User: What is the target?

Reply: It is a TetR-type C-terminal domain protein from Nonomuraea dietziae.

User: Here are the sequences.

Target: MLDIVREHGAHRLNDALADRFARLTLAGRLRATDPAEAAEQFTALLIGPMEARCRMGTREVGDTELRQVTRAAVRTFLQAFGPLLPPE

Starting 80-residue minibinder: MSEDDEELEEAEKRAPEFEKEFVKVLKAFFKFQARMYRRRRRRKRNKKEDEKEIKKLERLIERFADAAVKYLLIKADARN

Predicted complex (target, then binder):
């Protein structure tokens, strides 16, 4: 059972992001009205694909794959939680 | 030459910091998980070392979260 180790790490990551997302939302820089939910989705967009590609460390993930995963995650996250495009 | 390509290229210059911090967190998770598996199998328990590793992970998480915010803001602004 790795539940204590995994849950502590994932819980801490989500809390750190949620705190920052809450502050950014109050400042009008994000639209994350539920910051904890936004944090979980951001980490899922990053960790999910990386876990599948890393296969518990049996497969090395190259810089190109890493870049593709991070760019896609940020693009998707900002579509859902980013500020609306500013008026011109 | 496309204006959209120039904005994407500028945002791409800002991406390496976020990527580096993300890799650090991932490697720390993997290494910590593997170490805990080995310690349980060999019945080696060192609470002091475990606390040290957890603290290292927390610091990496904080740095990653900061880098994520910086990148998200730059990326969002680049779409302007």
């Amino acid at each position: 059972m790795l539940d204590i180790v995994r849950e502590h790490g994932a819980h801490r990551l989500n809390d750190a992001l949620a705190d920052r997302f809450a502050r950014l939302t109050l400042a009008g820089r994000l639209r994350a009205t539920d910051p904890a939910e936004a944090a979980e989705q951001f980490t899922a967009l990053l960790i999910g694909p990386m876990e599948a590609r890393c296969r518990m460390g049996t497969r090395e993930v190259g810089d190109t794959e890493l870049r593709q995963v991070t760019r896609a995650a940020v693009r998707t996250f900002l579509q859902a939680f980013g500020p609306l495009l500013p008026p011109e | 030459m496309s204006e959209d390509d120039e904005e994407l290229e500028e945002a791409e210059k800002r991406a390496p910091e976020f990527e580096k911090e993300f890799v650090k967190v991932l490697k720390a998770f993997f290494k910590f998980q593997a170490r805990m598996y080995r310690r349980r199998r060999r019945r080696k328990r060192n609470k002091k070392e475990d606390e040290k590793e957890i603290k290292k992970l927390e610091r990496l998480i904080e740095r990653f979260a900061d880098a994520a915010v910086k990148y998200l803001l730059i990326k969002a602004d680049a779409r302007n």

Where does it sit?

Reply: Its two helices lie across a largely hydrophobic target surface that includes Leu13, Phe21, Phe42, Leu46 and Val74, bordered by arginines. All structures and binding outcomes here are computed, not measured. Mutations are always in the binder, and the baseline is the best design so far.

User: Binder Leu73 touches target Leu24 and Arg29, Lys75 touches Val74, and Asp77 pairs with Arg29. Do L73V, K75W and D77H weaken binding?

Reply: Yes, the predictions say they do. Val73 reaches only Leu24, Trp75 gains no new partner, and His77 replaces the salt bridge with a hydrogen bond. The looser hold on Arg29 may be the cost.

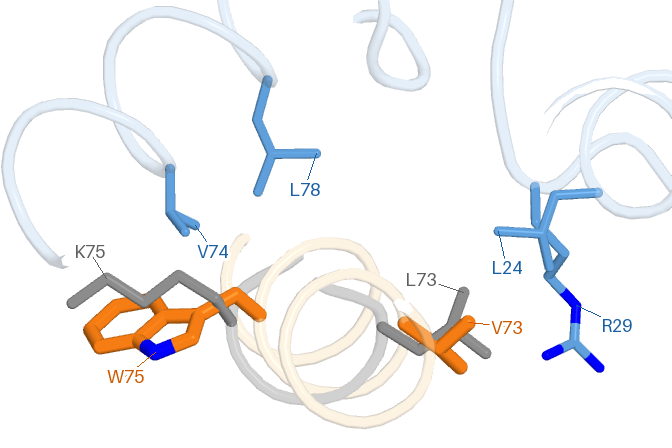
L73V and K75W near target Leu24, Arg29, Val74 and Leu78, with old side chains gray, new ones orange and target residues blue. Only one of the repeated predictions is pictured each time, with dashes for its possible hydrogen bonds; only those that persist from model to model count as bonds in the text.

User: Binder Tyr37 meets target Leu2, and Ile61 meets Arg12 and Leu13. Would a Y37F, I61M variant be a stronger or weaker candidate?

Reply: Neither; it is predicted to be equivalent. Phe37 adds target Met56 and Met61 adds Gly9, but binder Phe22 loses some packing, perhaps offsetting the gains.

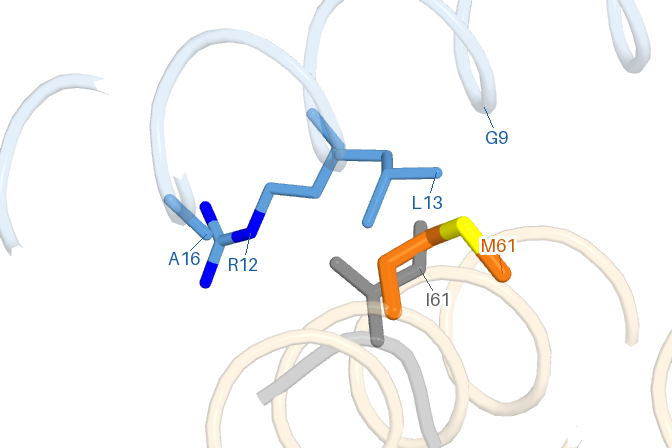
I61M beside target Gly9, Arg12, Leu13 and Ala16.

User: Binder Phe18 rests on target Phe42, Leu46, Thr70 and Val74, and Phe29 on Gly9. Do F18H and F29S leave the target held more firmly?

Reply: No, about as firmly in the model. Neither replacement keeps a steady contact. A new salt bridge from binder Lys27 to target Asp63 might compensate, but the contacts don't really explain this tolerance.

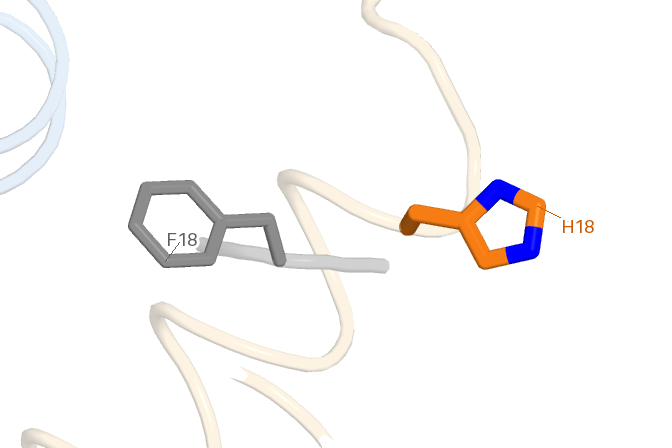
F18H, with the old binder laid onto the new pose and no target residue near enough to draw.

User: Binder Glu19 touches target Arg67 and Thr70, and Phe22 touches Leu46, Ile47, Met50, Leu66 and Thr70. Lys24 is free, and Arg79 grazes Gln79 and Leu85. What do E19A, F22L, K24R and R79M do to affinity?

Reply: They lower predicted affinity. Met79 reaches target Leu78 and Arg24 stays free, but Ala19 loses contact and Leu22 keeps only Thr70. Leucine probably underfills the space the ring occupied.

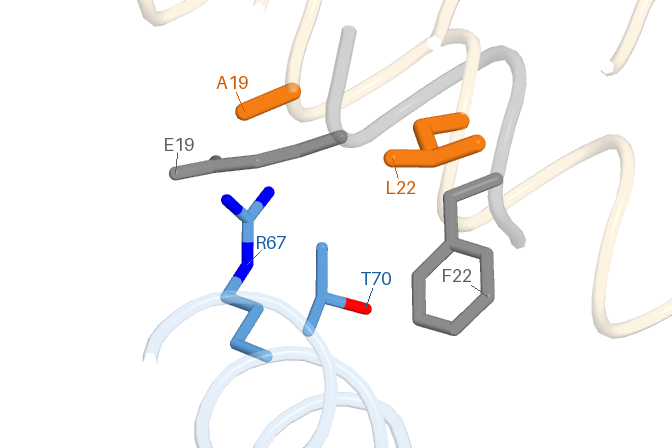
F22L and E19A near target Arg67 and Thr70, with the old binder laid onto the new pose.

User: Binder Phe22 sits in that hydrophobic patch, and Ala65 against target Ala16 and Arg20. Do F22W and A65Y weaken binding?

Reply: Yes, severely in the prediction, which finds no reliable arrangement for the complex. Either larger ring could crowd a closely packed spot.

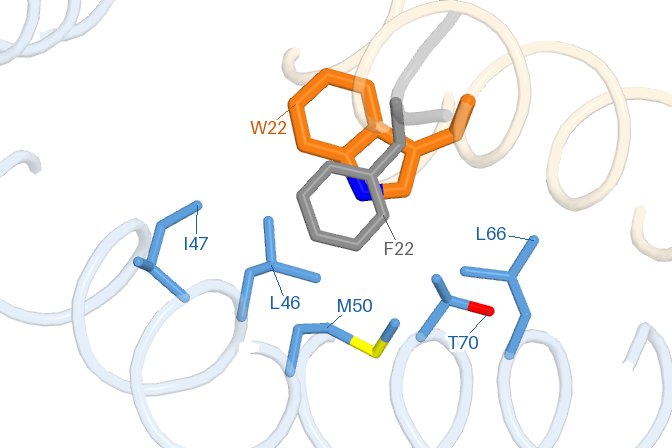
F22W laid onto the earlier pose, among target Leu46, Ile47, Met50, Leu66 and Thr70.

User: Binder Glu12 grazes target Arg71, Glu19 meets Arg67 and Thr70, Val69 meets Arg20 and Leu24, and Leu73 meets Leu24 and Arg29. Is E12Q, E19T, V69I, L73W a stronger or weaker candidate?

Reply: Much weaker, the model suggests, and its placement is uncertain. Enlarging two neighbors over target Leu24 may overfill that surface.

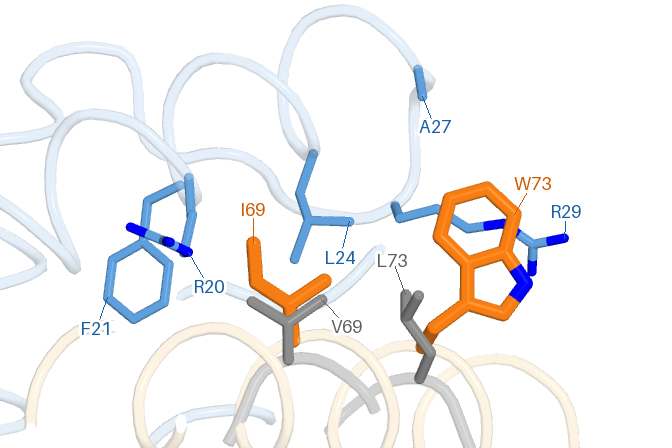
L73W and V69I near target Arg20, Phe21, Leu24, Ala27 and Arg29.

User: Beyond Phe22's patch, binder Leu26 touches target Met50, Phe30 touches Met56 and Gly57, and Asp66 pairs with Arg20. Do F22Y, L26I, F30N and D66N give a firmer hold?

Reply: No, a looser one is predicted. Tyr22 hydrogen-bonds to the target's Leu46 backbone but packs against only Leu46 and Thr70. Ile26 and Asn30 lose contact, and Asn66 keeps just a hydrogen bond to Arg20. Lost packing and charge pairing plausibly both contribute.

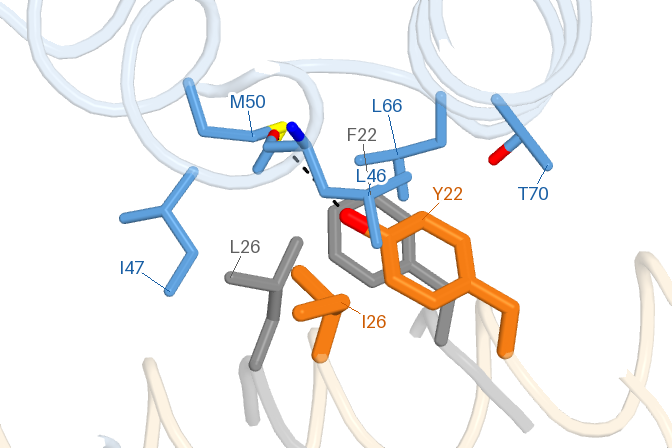
F22Y and L26I near target Leu46, Ile47, Met50, Leu66 and Thr70.

User: Binder Glu12 skims target Arg71, Val69 lies on Arg20 and Leu24, and Tyr71 on Val74. What do E12L, V69I and Y71F do to affinity?

Reply: Computed affinity falls. Leu12 touches nothing steadily, while Ile69 adds target Phe21 and Phe71 adds Thr70. Binder Phe22 slips off Ile47 and Met50, but that also happened in the equivalent variants, so the cause is unclear.

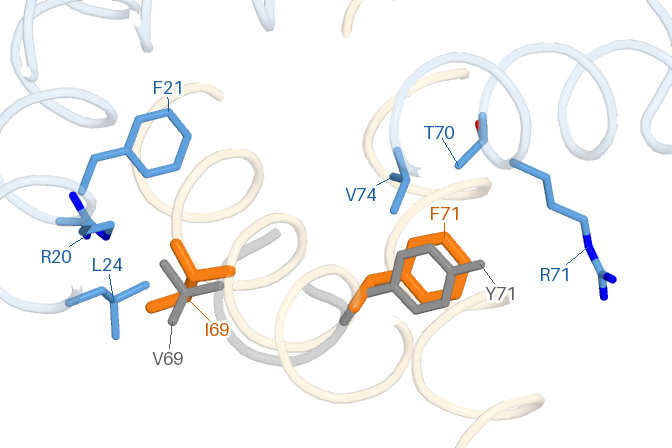
V69I and Y71F near target Arg20, Phe21, Leu24, Thr70, Arg71 and Val74.

User: Binder Ile61 contacts target Arg12 and Leu13, while Leu72 nestles among Phe21, Phe42, Val74, Phe77 and Leu78. Do I61L and L72F weaken binding?

Reply: Yes, greatly, according to the model. Leu61 adds target Gly9, Phe72 loses Leu78, and the binder shifts. A rigid ring may be too bulky for that pocket.

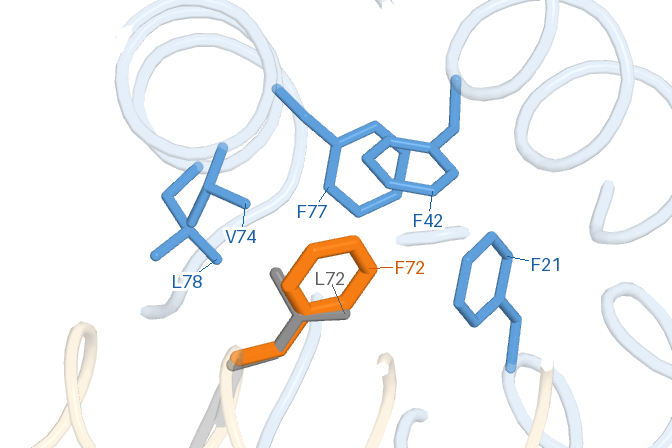
L72F among target Phe21, Phe42, Val74, Phe77 and Leu78.

User: Binder Glu19 lies against target Arg67 and Thr70, and Phe32 against Val5. Would E19R with F32Y be stronger or weaker?

Reply: Stronger, by prediction, so this becomes the baseline. Arg19 forms a salt bridge with target Asp63 and packs along Leu66 and Arg67, while Tyr32 keeps Val5. Binder Glu12 also pairs with Arg67. Arginine's long chain and charged tip may suit this mixed surface.

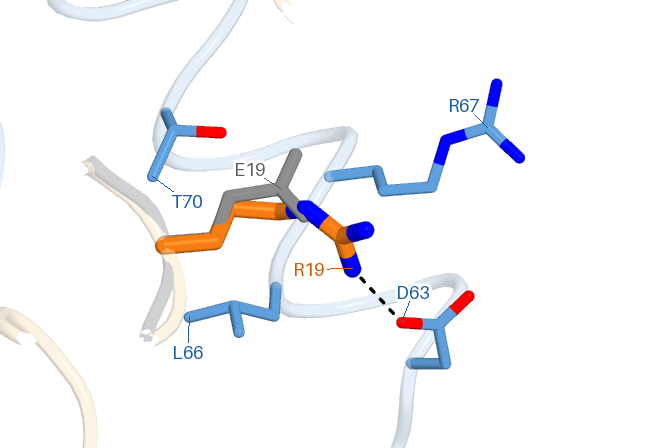
E19R near target Asp63, Leu66, Arg67 and Thr70.

User: In this baseline, binder Asp4 is free, Phe30 touches target Cys54, and Gln33 touches Val5. Do D4T, F30K and Q33D hold the target more firmly?

Reply: Yes, more firmly in the model, and all are carried forward. Thr4 and Lys30 have no steady partners, and Asp33 only brushes target Arg6. That charge match might help, but the contacts explain little.

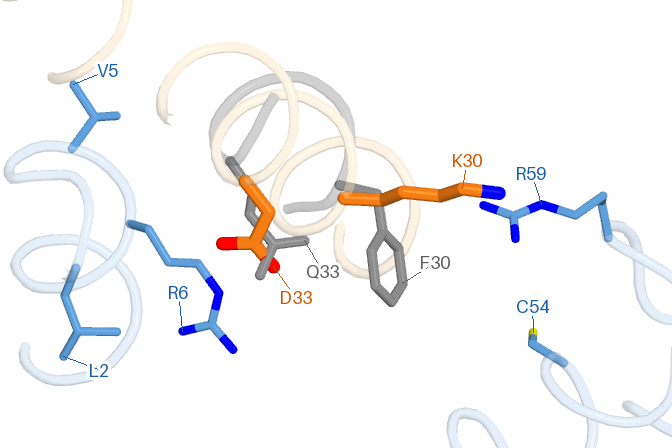
Q33D and F30K near target Leu2, Val5, Arg6, Cys54 and Arg59.

User: Binder Glu62 pairs with target Arg20, Ala65 lies against it, Leu72 fills its pocket, and Leu73 covers Leu24 and Arg29. What do E62R, A65L, L72V and L73Q do to affinity?

Reply: Predicted affinity drops sharply, with no dependable pose. Arg62 could repel target Arg20, Leu65 could crowd it, and Val72 and Gln73 offer less hydrophobic surface.

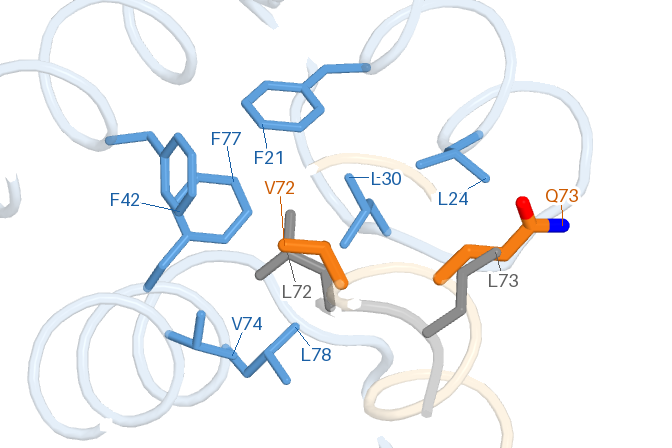
L72V and L73Q near target Phe21, Leu24, Leu30, Phe42, Val74, Phe77 and Leu78.

User: Binder Arg19 pairs with target Asp63 and lies along Leu66, Arg67 and Thr70. Asp50 touches Val5, and Tyr71 touches Val74. Do R19E, D50F and Y71F weaken binding?

Reply: Yes, a large loss is predicted. Glu19 pairs with target Arg71 but gives up Asp63 and Leu66, while both phenylalanines keep the old contacts. This fits a preference for Arg19, without isolating it.

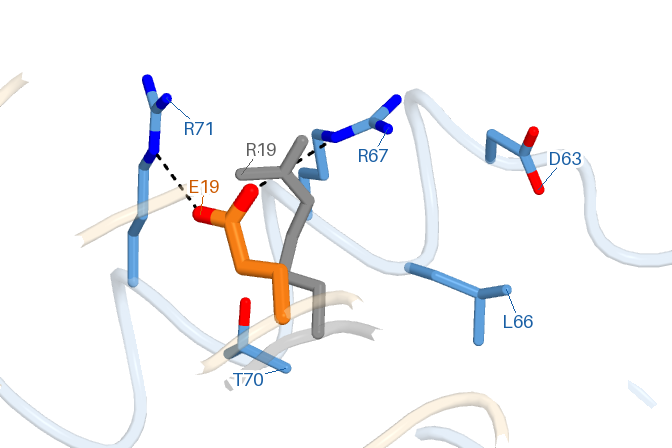
R19E near target Asp63, Leu66, Arg67, Thr70 and Arg71.

User: Binder Phe18 covers target Phe42, Leu46, Thr70 and Val74, Lys30 is free, Phe64 touches Leu13 and Leu17, and Leu72 occupies its pocket. Is F18V, K30P, F64M, L72I stronger or weaker?

Reply: Far weaker in the prediction, with the binder displaced. Val18 loses contact, Met64 loses target Leu17, and Ile72 loses Leu78. Pro30 touches nothing, but proline may distort the first helix.

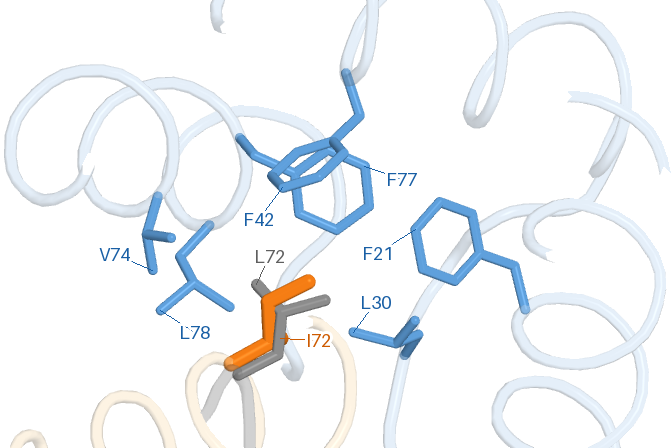
L72I among target Phe21, Leu30, Phe42, Val74, Phe77 and Leu78.

User: Binder Ala11 and Leu60 are free, Ile54 touches target Val5 and His8, and Leu72 has its usual pocket. Do A11L, I54M, L60K and L72I give a firmer hold?

Reply: Yes, a firmer one is predicted, making this the baseline. Met54 meets target His8 and Arg12, Leu11 and Lys60 stay free, and Ile72 again loses Leu78. Binder Arg19 loses its salt bridge, so the gain is hard to explain. Still, L72I alone probably didn't sink the previous variant.

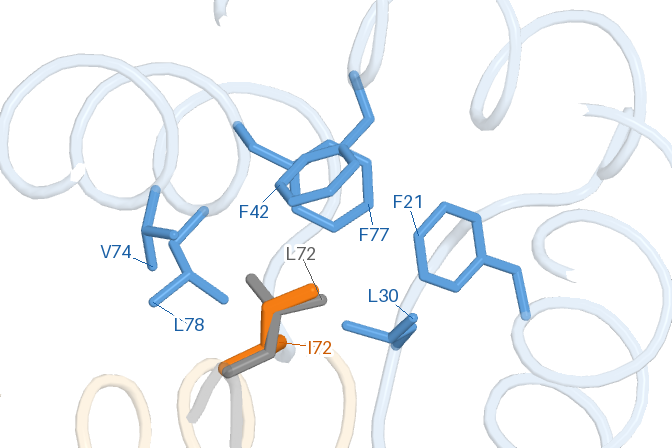
L72I with target Phe21, Leu30, Phe42, Val74, Phe77 and Leu78 around it.

User: Binder Arg19 now lies along target Leu66, Arg67 and Thr70, Ala65 against Ala16 and Arg20, and Tyr71 on Val74. What do R19V, A65M and Y71F do to affinity?

Reply: They lower modelled affinity steeply, leaving no trustworthy pose. Valine lacks arginine's reach, and methionine may not fit where alanine did.

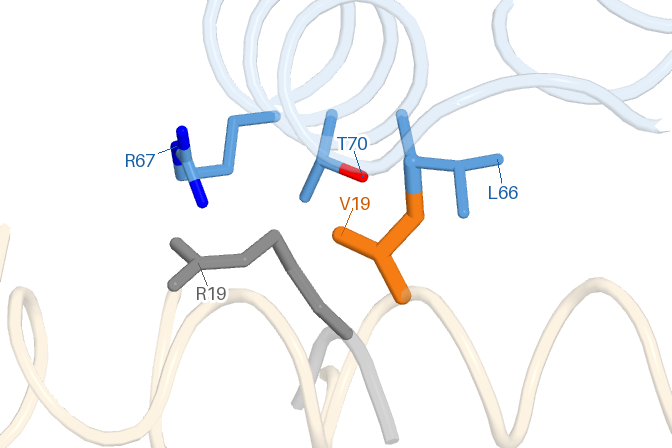
R19V near target Leu66, Arg67 and Thr70.

User: Binder Arg19 has those same partners, Lys30 is free, Ile72 meets target Phe21, Phe42, Val74 and Phe77, and Ala76 meets Leu78. Do R19L, K30I, I72T and A76G weaken binding?

Reply: Yes, heavily in the prediction, and the binder cannot be placed with confidence. Thr72 would bring a hydroxyl into a hydrophobic pocket, and Gly76 could loosen the helix.

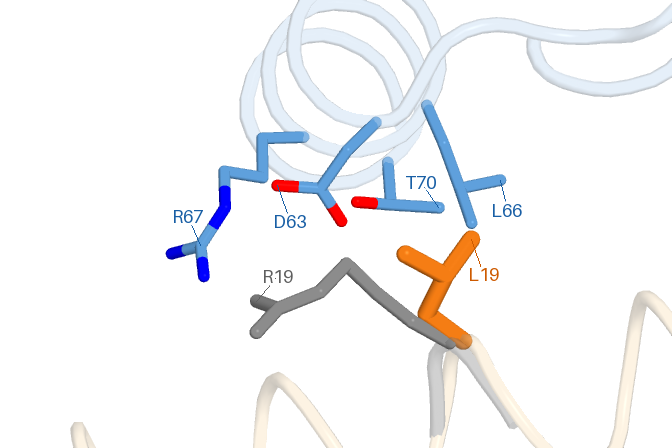
R19L laid onto the earlier pose, near target Asp63, Leu66, Arg67 and Thr70.

User: Which design is best overall?

Reply: The one carrying D4T, A11L, E19R, F30K, F32Y, Q33D, I54M, L60K and L72I. It is predicted to bind far better than the start, with a confidently modelled interface.

Final sequence: MSETDEELEELEKRAPEFRKEFVKVLKAFKKYDARMYRRRRRRKRNKKEDEKEMKKLERKIERFADAAVKYILIKADARN

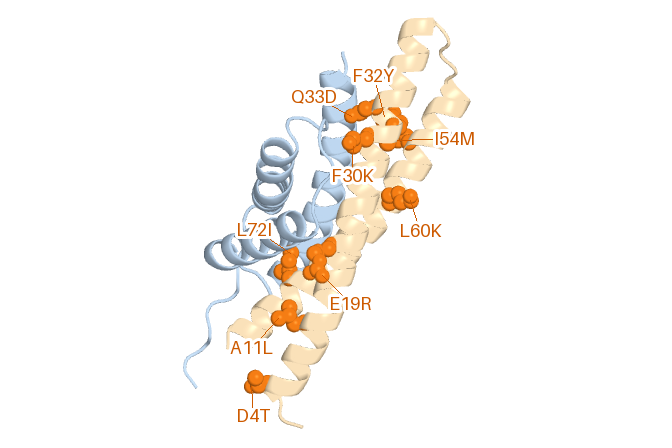
The final complex, with the target pale blue, the binder pale orange and changed side chains as orange spheres.

User: What does this target want from a binder?

Reply: Mutations always came in groups, so single-position lessons are inferences. The predictions favor two hydrophobic anchors on the binder: Phe22 against target Leu46, Ile47 and Met50, and leucine or isoleucine at 72 between target Phe21 and Phe42. Binder Phe64, Val69 and Leu73 extend that packing, and position 65 seems to need a small residue like alanine.

Around this core, they favor binder Glu58, Glu62, Asp66 and Asp77 facing target Arg12, Arg20 and Arg29, with arginine at binder position 19 along target Leu66. They disfavor replacing Phe22, enlarging Ala65, putting an aromatic or polar residue at 72, removing the acids opposite those arginines, and placing proline or glycine within the helices.